Mutating a minibinder against a bacterial CENP-V/GFA domain protein

The target was a bacterial CENP-V/GFA domain-containing protein.

Target sequence: MKMIASCHCSAVQIAVAHFPTEVTECNCSLCHSYGVLWSYYAAGDVISVPDSSLTDTYAWAGHNVDFHRCRTCGCVTHWVPRDAKRDRRGINARLFPAHALEDLHIRRRDGAGTGKFLNWPAGAT

Starting binder sequence: ETLREVLREAGRRIYRFLLKNGKSEREARRVARAAVRLLRANYSKPQDAALAGYVLLNFVRRNPRATVEDLERYFRRRARRFVRAIASR

Backbone model:
Amino acid sequence: MKMIASCHCSAVQIAVAHFPTEVTECNCSLCHSYGVLWSYYAAGDVISVPDSSLTDTYAWAGHNVDFHRCRTCGCVTHWVPRDAKRDRRGINARLFPAHALEDLHIRRRDGAGTGKFLNWPAGAT
Amino acid sequence: ETLREVLREAGRRIYRFLLKNGKSEREARRVARAAVRLLRANYSKPQDAALAGYVLLNFVRRNPRATVEDLERYFRRRARRFVRAIASR
Repeated sequence: MKMIASCHCSAVQIAVAHFPTEVTECNCSLCHSYGVLWSYYAAGDVISVPDSSLTDTYAWAGHNVDFHRCRTCGCVTHWVPRDAKRDRRGINARLFPAHALEDLHIRRRDGAGTGKFLNWPAGAT
Repeated sequence: ETLREVLREAGRRIYRFLLKNGKSEREARRVARAAVRLLRANYSKPQDAALAGYVLLNFVRRNPRATVEDLERYFRRRARRFVRAIASR
């Protein structure tokens, strides 16, 4: 069963192959300002994306990805790499029902500095 | 997908994880069956059951030694919050 991440007004709905085991909090200025928790997927695990007319985009710094937000309610929804060869997508995990995130492991990424993770992944021993 | 298919898949994911992580077949089956019973009793819509199934799978991943009692206790704690959230809509 596909999982649906939905913006507040439901205009933007993103279908993914599974619910995440962990989410990432990045401390860079943009991700901090968004208040986003990223769930990462291979492109093939993002089953459907919204029509591009439903979102606006933003790019900054290295301009490597387009950050999408709902044109109607403003929710940050996902990012897509500008390089078509990159297989990674980011989905705003806060667009899943809040109760589903309650006990999820949070990876902390030093996006403002080293680009490295500051803690272990889910299930590390 | 039907509710029946969703429940089977949720149970299978929990069973496979526990088996790979050192539980006996008997114990892995007990925990997986308990998860399916909880989901069946509390969700009528396949998408709600599927999401809750992943929440239980993530609990089991964090607590691979969890017993049926541990799983049921966790679910009841979460179910109380879920009912409260629905009532406030």

All structures and binding effects described here came from computation, and none was measured.

Trial 1 applied p.Tyr54Val + p.Arg78Ala to the starting binder, the first baseline. Tyr54, on the third helix, lay against target Met3, His18 and Phe19. Arg78, on the fourth, hydrogen-bonded to the backbone of target His99 and formed salt bridges with Glu102 and Asp103. The predicted interface was far worse than the baseline's, and the pair was dropped. The variant had no reliable binding pose, perhaps because it lost an aromatic surface and a charged anchor at once.

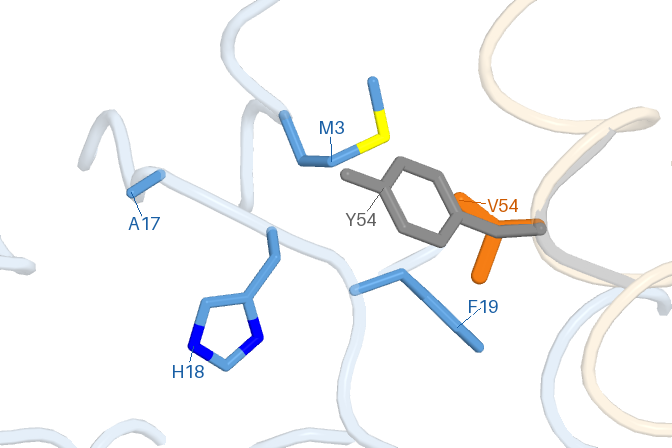
Binder p.Tyr54Val overlaid on the earlier pose near target Met3, His18 and Phe19, with the old side chain gray, the new one orange and target residues blue. Here and below, any dashes link polar atoms that lie close in one sampled model; only those that persist from model to model count as bonds in the text.

Trial 2 introduced p.Lys23Met + p.Gly53Ala, at a loop position and a third-helix position that made no lasting contact with the target. Predicted binding improved, and this became the baseline. Met23 stayed out of the interface, but Ala53 rested against target Met1. Binder Tyr54 gained packing and a backbone hydrogen bond with that methionine, while binder Glu1 moved its hydrogen bond from target Met1 to Lys2. Alanine adds a methyl group and favors helices more than glycine does, so it may have both extended and steadied the binding face.

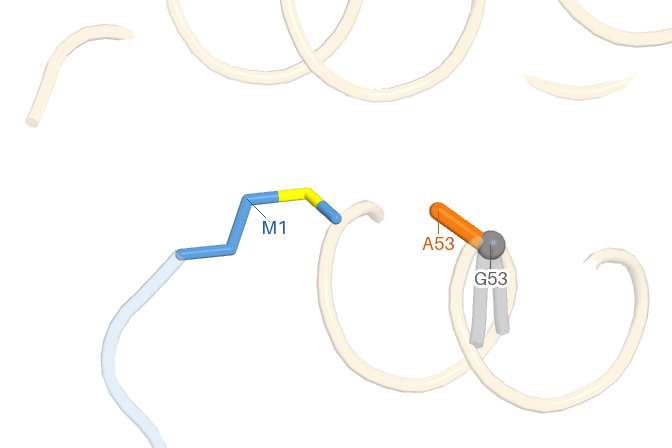
Binder p.Gly53Ala beside target Met1.

Trial 3 combined p.Leu51Glu + p.Tyr74Phe + p.Phe82Leu. Leu51, on the third helix, nestled among target Met3, Phe19, Pro97 and Ala100. On the fourth helix, Tyr74 hydrogen-bonded to target Asp103 and Phe82 leaned on His99. Modelled engagement fell sharply, so the baseline stood. No convincing complex emerged. Burying a carboxylate among nonpolar side chains is costly, which made Glu51 a suspect, although the other mutations also altered contacts.

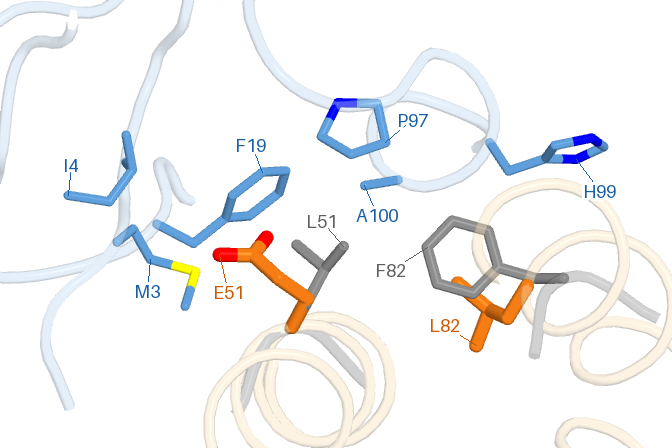
Binder p.Leu51Glu + p.Phe82Leu overlaid on the earlier pose near target Met3, Phe19, Pro97 and His99.

Trial 4 tested p.Tyr54Ile + p.Arg77Tyr + p.Arg78Ala. In the baseline, Tyr54 covered target Met1, Met3, His18 and Phe19 and hydrogen-bonded to the backbones of Met1 and Ala17. Both fourth-helix arginines paired with target Asp103, and Arg78 also held Glu102 and His99. The computed interface was much poorer, and the set was discarded. The binder's position became uncertain, plausibly in part because two positive charges facing an acidic patch had gone.

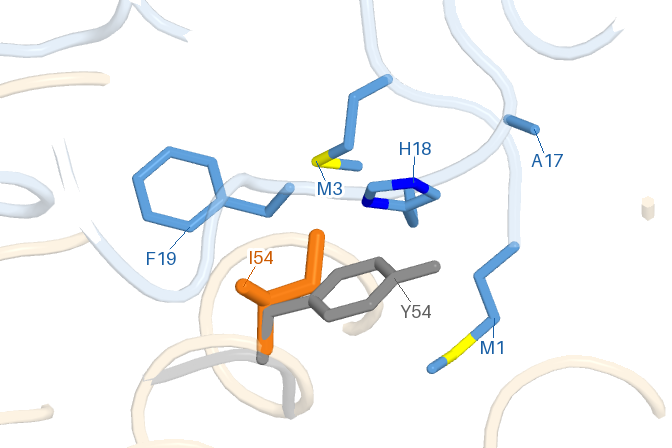
Binder p.Tyr54Ile overlaid on the earlier pose near target Met1, Met3, His18 and Phe19.

Trial 5 made p.Tyr74Phe + p.Arg78Ser, changing two binder residues that bonded to target Asp103, with Arg78 also reaching His99 and Glu102. Binding was predicted to weaken, and neither was kept. Phe74 still lay against Asp103 but had no hydroxyl to bond with, and Ser78 only grazed it. Binder Arg62 also lost its hydrogen bond to the Asp103 backbone. With Tyr54 untouched, this pointed to the polar network as a contributor in its own right.

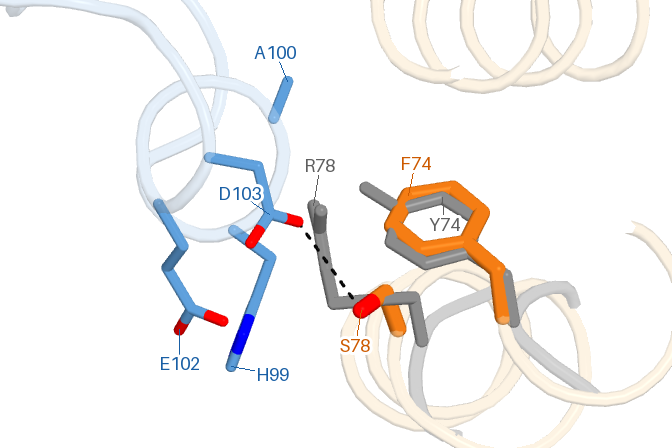
Binder p.Tyr74Phe + p.Arg78Ser facing target His99, Glu102 and Asp103.

Trial 6 brought in p.Arg13Gln + p.Tyr54Met + p.Arg62Glu. Arg13, on the first helix, brushed target Met1, Tyr54 spanned the patch from Met1 to Phe19, and Arg62, on the third helix, bonded to the backbone of target Asp103. Predicted engagement dropped steeply, leaving the baseline in place. No dependable pose was found. Glutamate cannot donate the hydrogen bond that arginine did, and it may have been repelled by the aspartate.

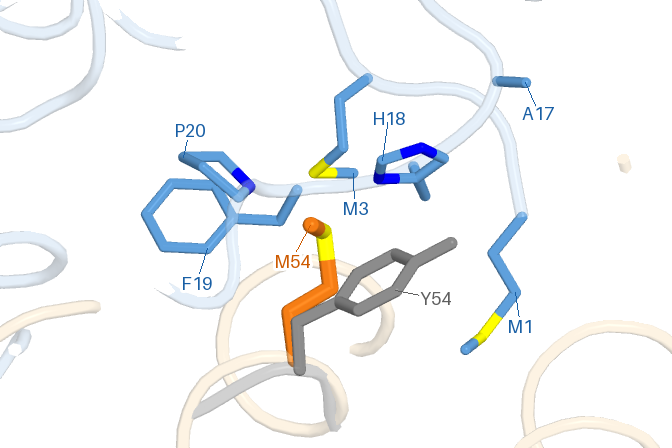
Binder p.Tyr54Met overlaid on the earlier pose near target Met1, Met3, His18 and Phe19.

Trial 7 paired p.Glu9Val + p.Arg61Leu. Glu9, on the first helix, touched target Met1, and Arg61, on the third, touched target Thr21. The modelled interface was far worse, and the pair was set aside. The variant could not be placed with confidence, a larger effect than these modest contacts readily explained.

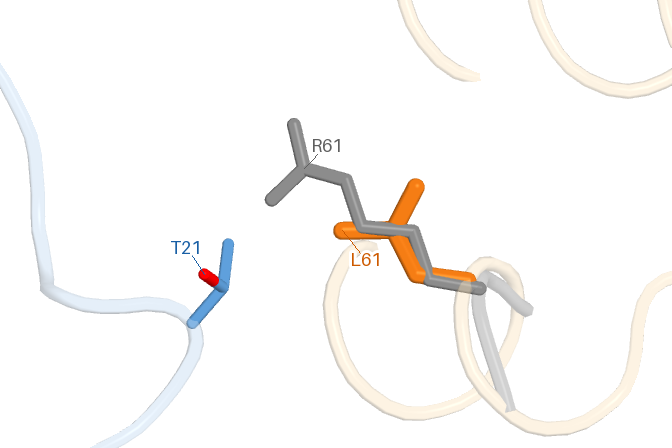
Binder p.Arg61Leu overlaid on the earlier pose beside target Thr21.

Trial 8 tried p.Glu1Arg + p.Leu51Val. Glu1, at the binder's tip, hydrogen-bonded to the backbone of target Lys2, and Leu51 sat among target Met3, Phe19, Pro97 and Ala100. Computed binding was greatly weakened, so the baseline held. There was no trustworthy pose to inspect. Valine may have been too short for the nonpolar patch, and Arg1 would have brought a positive charge close to a target lysine.

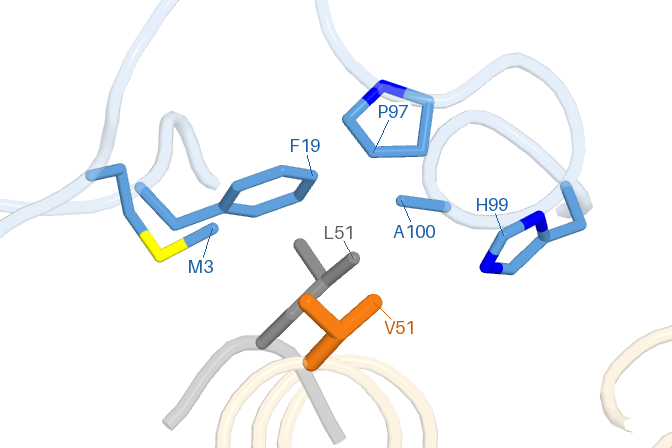
Binder p.Leu51Val among target Met3, Phe19, Pro97 and Ala100.

Trial 9 used p.Glu1Ser + p.Tyr54Asn + p.Arg62Ser. The original residues bonded to the target backbone at Lys2, at Met1 and Ala17, and at Asp103, respectively, and Tyr54 also supplied broad packing. Engagement was predicted to wane markedly, and the mutations were dropped. The binding mode was unresolved. The shorter side chains may have fallen short of their partners at several sites together.

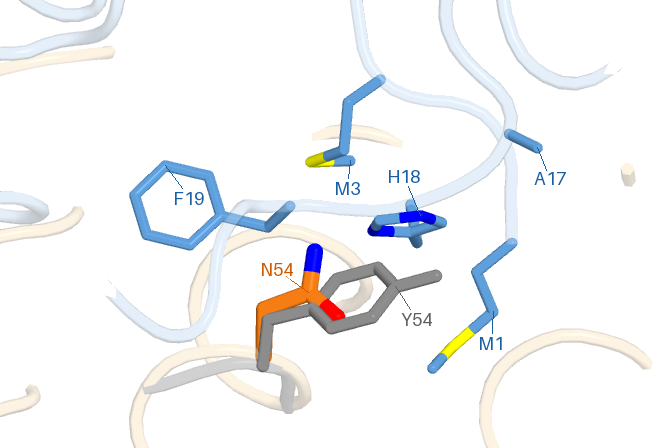
Binder p.Tyr54Asn overlaid on the earlier pose near target Met1, Met3, His18 and Phe19.

Trial 10 introduced p.Ala34Glu + p.Tyr43Leu + p.Gln47Asn. Ala34, on the second helix, and Tyr43, in a loop, had no regular target partner, while Gln47, on the third helix, skimmed target Met3. The predicted interface was far better, and the variant became the baseline. None of the new residues made a persistent target contact, so contacts did not explain the gain. An effect on the binder's own fold was one possibility.

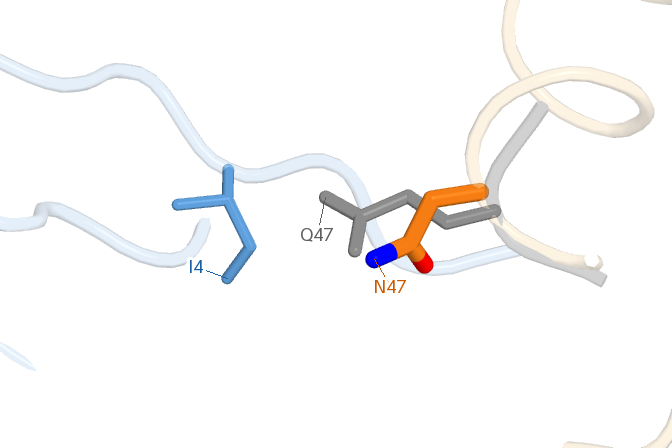
Binder p.Gln47Asn near target Ile4.

Trial 11 tested p.Glu9Leu + p.Ala53Ile + p.Tyr54Leu. All three original residues lay against target Met1, and Tyr54 extended to Met3, Ala17, His18 and Phe19. Modelled binding was much weaker, and the set was not kept. No firm pose resulted. Isoleucine might have crowded a space that suited alanine, and Leu54 could not reproduce the tyrosine's hydrogen bonds.

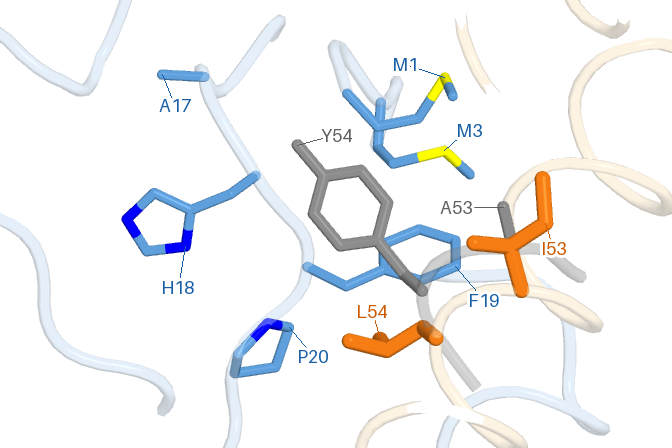
Binder p.Ala53Ile + p.Tyr54Leu near target Met1, Met3, His18 and Phe19.

Trial 12 combined p.Arg13Glu + p.Lys45Glu + p.Tyr54Ser. Arg13 lightly touched target Met1, Lys45 sat in a loop without a target partner, and Tyr54 still covered the patch from Met1 to Phe19. Predicted engagement waned, so the baseline stayed. Neither glutamate held onto the target, Ser54 met only Phe19, and binder Ala50 lost contact with target Met1. Packing had apparently been given up with nothing gained in exchange.

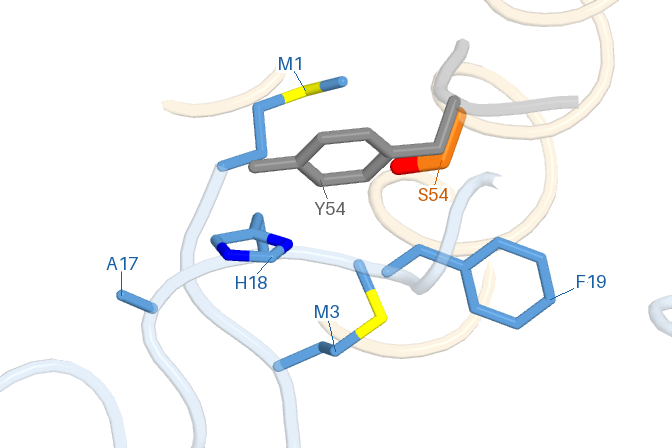
Binder p.Tyr54Ser near target Met1, Met3, His18 and Phe19.

Trial 13 made p.Glu1Gln + p.Arg13Glu + p.Tyr54Gly. Glu1 was now only brushing target Met1 and Lys2, Arg13 grazed Met1, and Tyr54 retained its broad packing and backbone hydrogen bonds. The computed interface was better, and all three mutations entered the baseline. Glu13 made no lasting contact, and Gly54 scarcely reached target Met1 and Phe19. Binder Ala50 and Leu51 lost contact with target Met1 and Ala100, respectively. However, Gln1 packed against target Lys2 and bonded to its backbone, binder Glu9 bonded to the Met1 backbone, and binder Asn47 gained packing and a backbone bond with target Ile4.

The tyrosine was therefore dispensable in this setting. Removing the side chain entirely may have let the target's N-terminal segment settle against new partners, though the contribution of Gly54 could not be separated from those of the other two mutations.

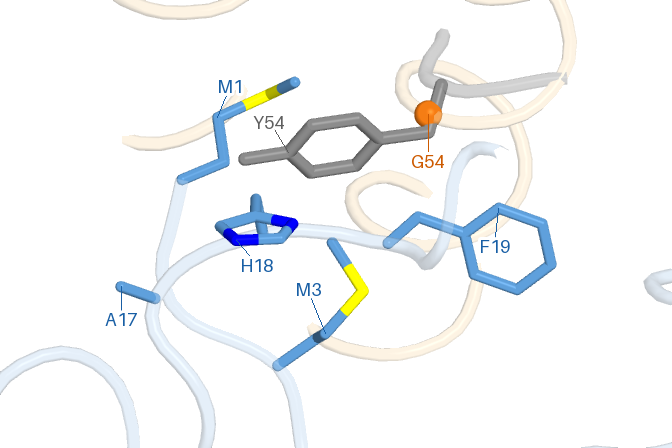
Binder p.Tyr54Gly near target Met1, Met3, His18 and Phe19.

Trial 14 tried p.Asn47Phe + p.Asn58Gln + p.Arg62Gln, all on the third helix. These residues hydrogen-bonded to the target backbone at Ile4, Pro20 and Asp103, respectively, with Asn47 also lying against Ile4 and Asn58 against Thr21. Binding was predicted to weaken severely, and the set was discarded. The complex had no reliable arrangement. Phenylalanine has no hydrogen-bonding side chain, and the glutamines may have been the wrong length to keep the other bonds.

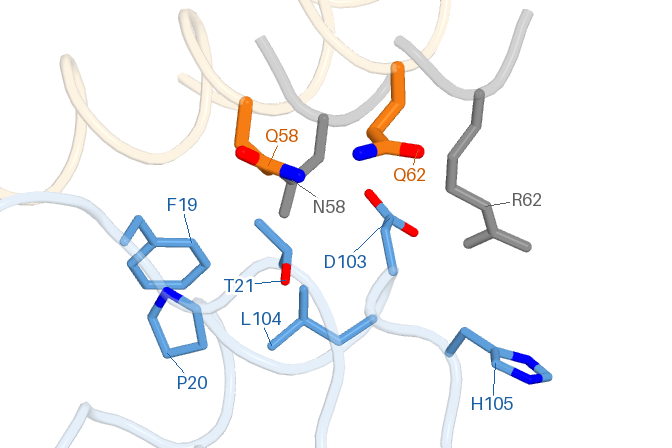
Binder p.Asn58Gln + p.Arg62Gln near target Pro20, Thr21 and Asp103.

Trial 15 paired p.Phe17Val + p.Gly54Ser. Phe17, on the first helix, had no stable target contact, and Gly54 made only glancing contact with target Met1 and Phe19. Modelled engagement declined greatly, and the baseline remained. Ser54 packed against target Phe19, and binder Leu51 and Arg81 picked up target Ala100 and His99, respectively. But binder Gln1 and Glu9 lost their backbone bonds, and Asn47 stopped packing against target Ile4. Even serine may have obstructed the arrangement glycine allowed, or Val17, which stayed out of the interface, may have disturbed the binder's fold.

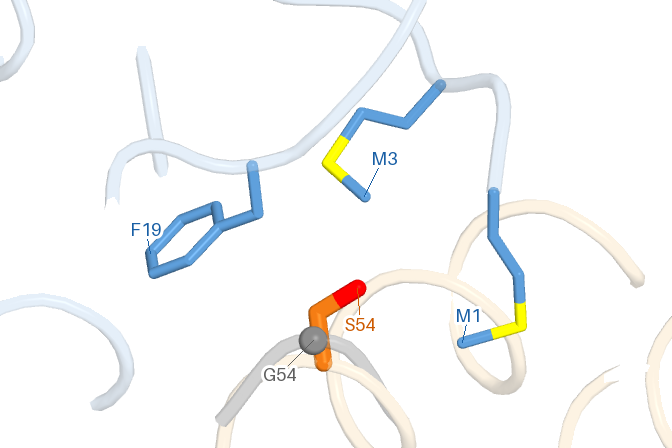
Binder p.Gly54Ser near target Met1, Met3 and Phe19.

Trial 16 applied p.Gln1Leu + p.Arg62Lys + p.Tyr74Trp. Gln1 held target Lys2, while Arg62 and Tyr74 both hydrogen-bonded to target Asp103. The predicted interface was far worse, and none was carried forward. Lys62 preserved its bond, but Leu1 let go of the target and Trp74 hardly met Asp103. Binder Glu9 lost its bond to target Met1 as Glu13 gained one, and binder Ala50 shifted from target Met3 to Met1. The polar contacts lost at positions 1 and 74 were the likelier causes.

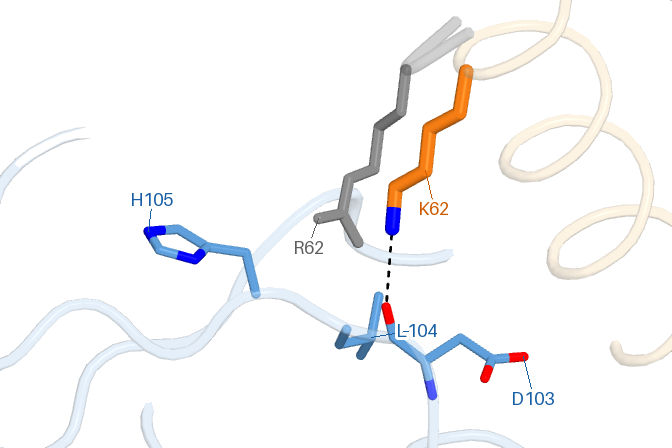
Binder p.Arg62Lys near target Asp103, Leu104 and His105.

Trial 17 combined p.Ala10Leu + p.Leu51Glu + p.Arg78Met. Ala10, on the first helix, just reached target Met1. Leu51 lay among target Met3, Phe19, Phe96 and Pro97, and Arg78 bonded to His99, Glu102 and Asp103. Computed binding was drastically weakened, so the baseline was retained. No credible pose was obtained. Putting a charge into the nonpolar patch while removing one from the acidic patch probably mismatched both.

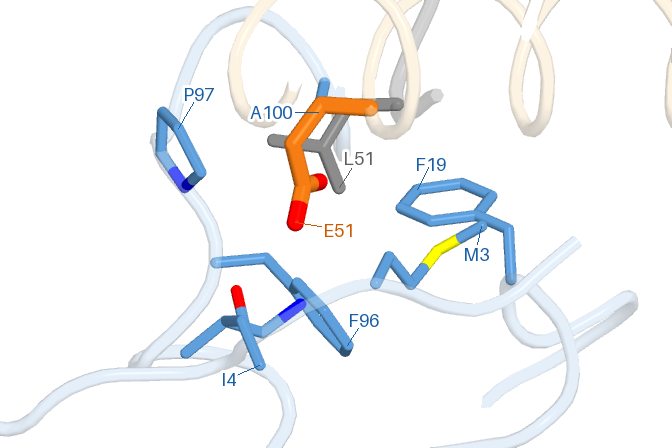
Binder p.Leu51Glu overlaid on the earlier pose near target Met3, Phe19, Phe96 and Pro97.

Trial 18 tested p.Gln1Glu + p.Ser44Arg. Gln1 packed against target Lys2 and bonded to its backbone, while Ser44, in a loop, had no consistent target partner. Predicted engagement lessened, and the pair was dropped. Glu1 only brushed Lys2 despite their opposite charges, Arg44 found no lasting contact, and binder Phe82 lost its packing on target His99 and Ala100. Glutamine's amide, which can donate hydrogen bonds as well as accept them, may have suited this site better than a carboxylate.

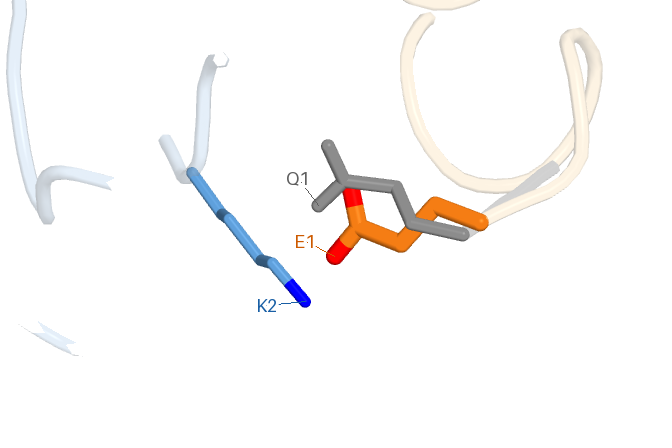
Binder p.Gln1Glu beside target Lys2.

The best design was the one from trial 13, with a confidently modelled interface and a far better predicted result than the start. It carried p.Glu1Gln + p.Arg13Glu + p.Lys23Met + p.Ala34Glu + p.Tyr43Leu + p.Gln47Asn + p.Gly53Ala + p.Tyr54Gly.

Final binder sequence: QTLREVLREAGREIYRFLLKNGMSEREARRVAREAVRLLRANLSKPNDAALAAGVLLNFVRRNPRATVEDLERYFRRRARRFVRAIASR

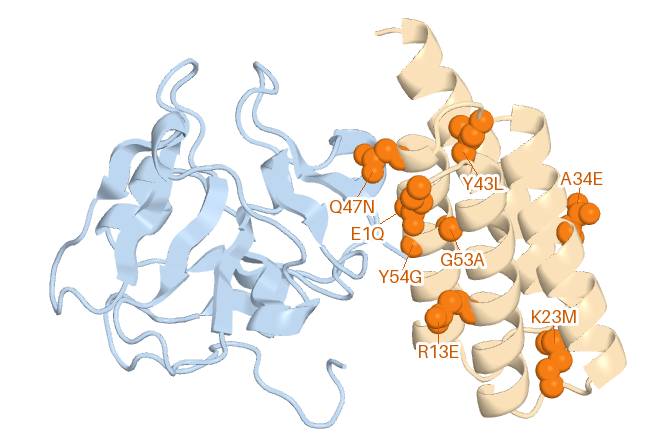
The final complex, with the target pale blue, the binder pale orange and side chains that differ from the start as orange spheres.

Every trial changed several residues, so lessons about single positions remain inferences. The predictions favored a nonpolar center on the binder's third helix, with Leu51 against target Met3, Phe19, Phe96 and Pro97, supported by Ala50, Ala53 and Val55. At position 54, tyrosine worked in the earlier baselines and glycine in the best, while every variant with an intermediate size fared worse. Around this center, they favored polar side chains that reach the target's backbone: binder Gln1 to Lys2, Glu9 to Met1, Asn47 to Ile4 and Asn58 to Pro20.

At target His99, Glu102 and Asp103, the predictions favored positive charges and hydrogen-bond donors, supplied by binder Arg62, Tyr74, Arg78 and Arg81, with Phe82 and Ala85 packing against His99. They disfavored designs that put a charge or a shorter side chain at position 51, removed Arg78 or the Tyr74 hydroxyl, placed an acid opposite target Asp103, or swapped the backbone-bonding residues for nonpolar ones.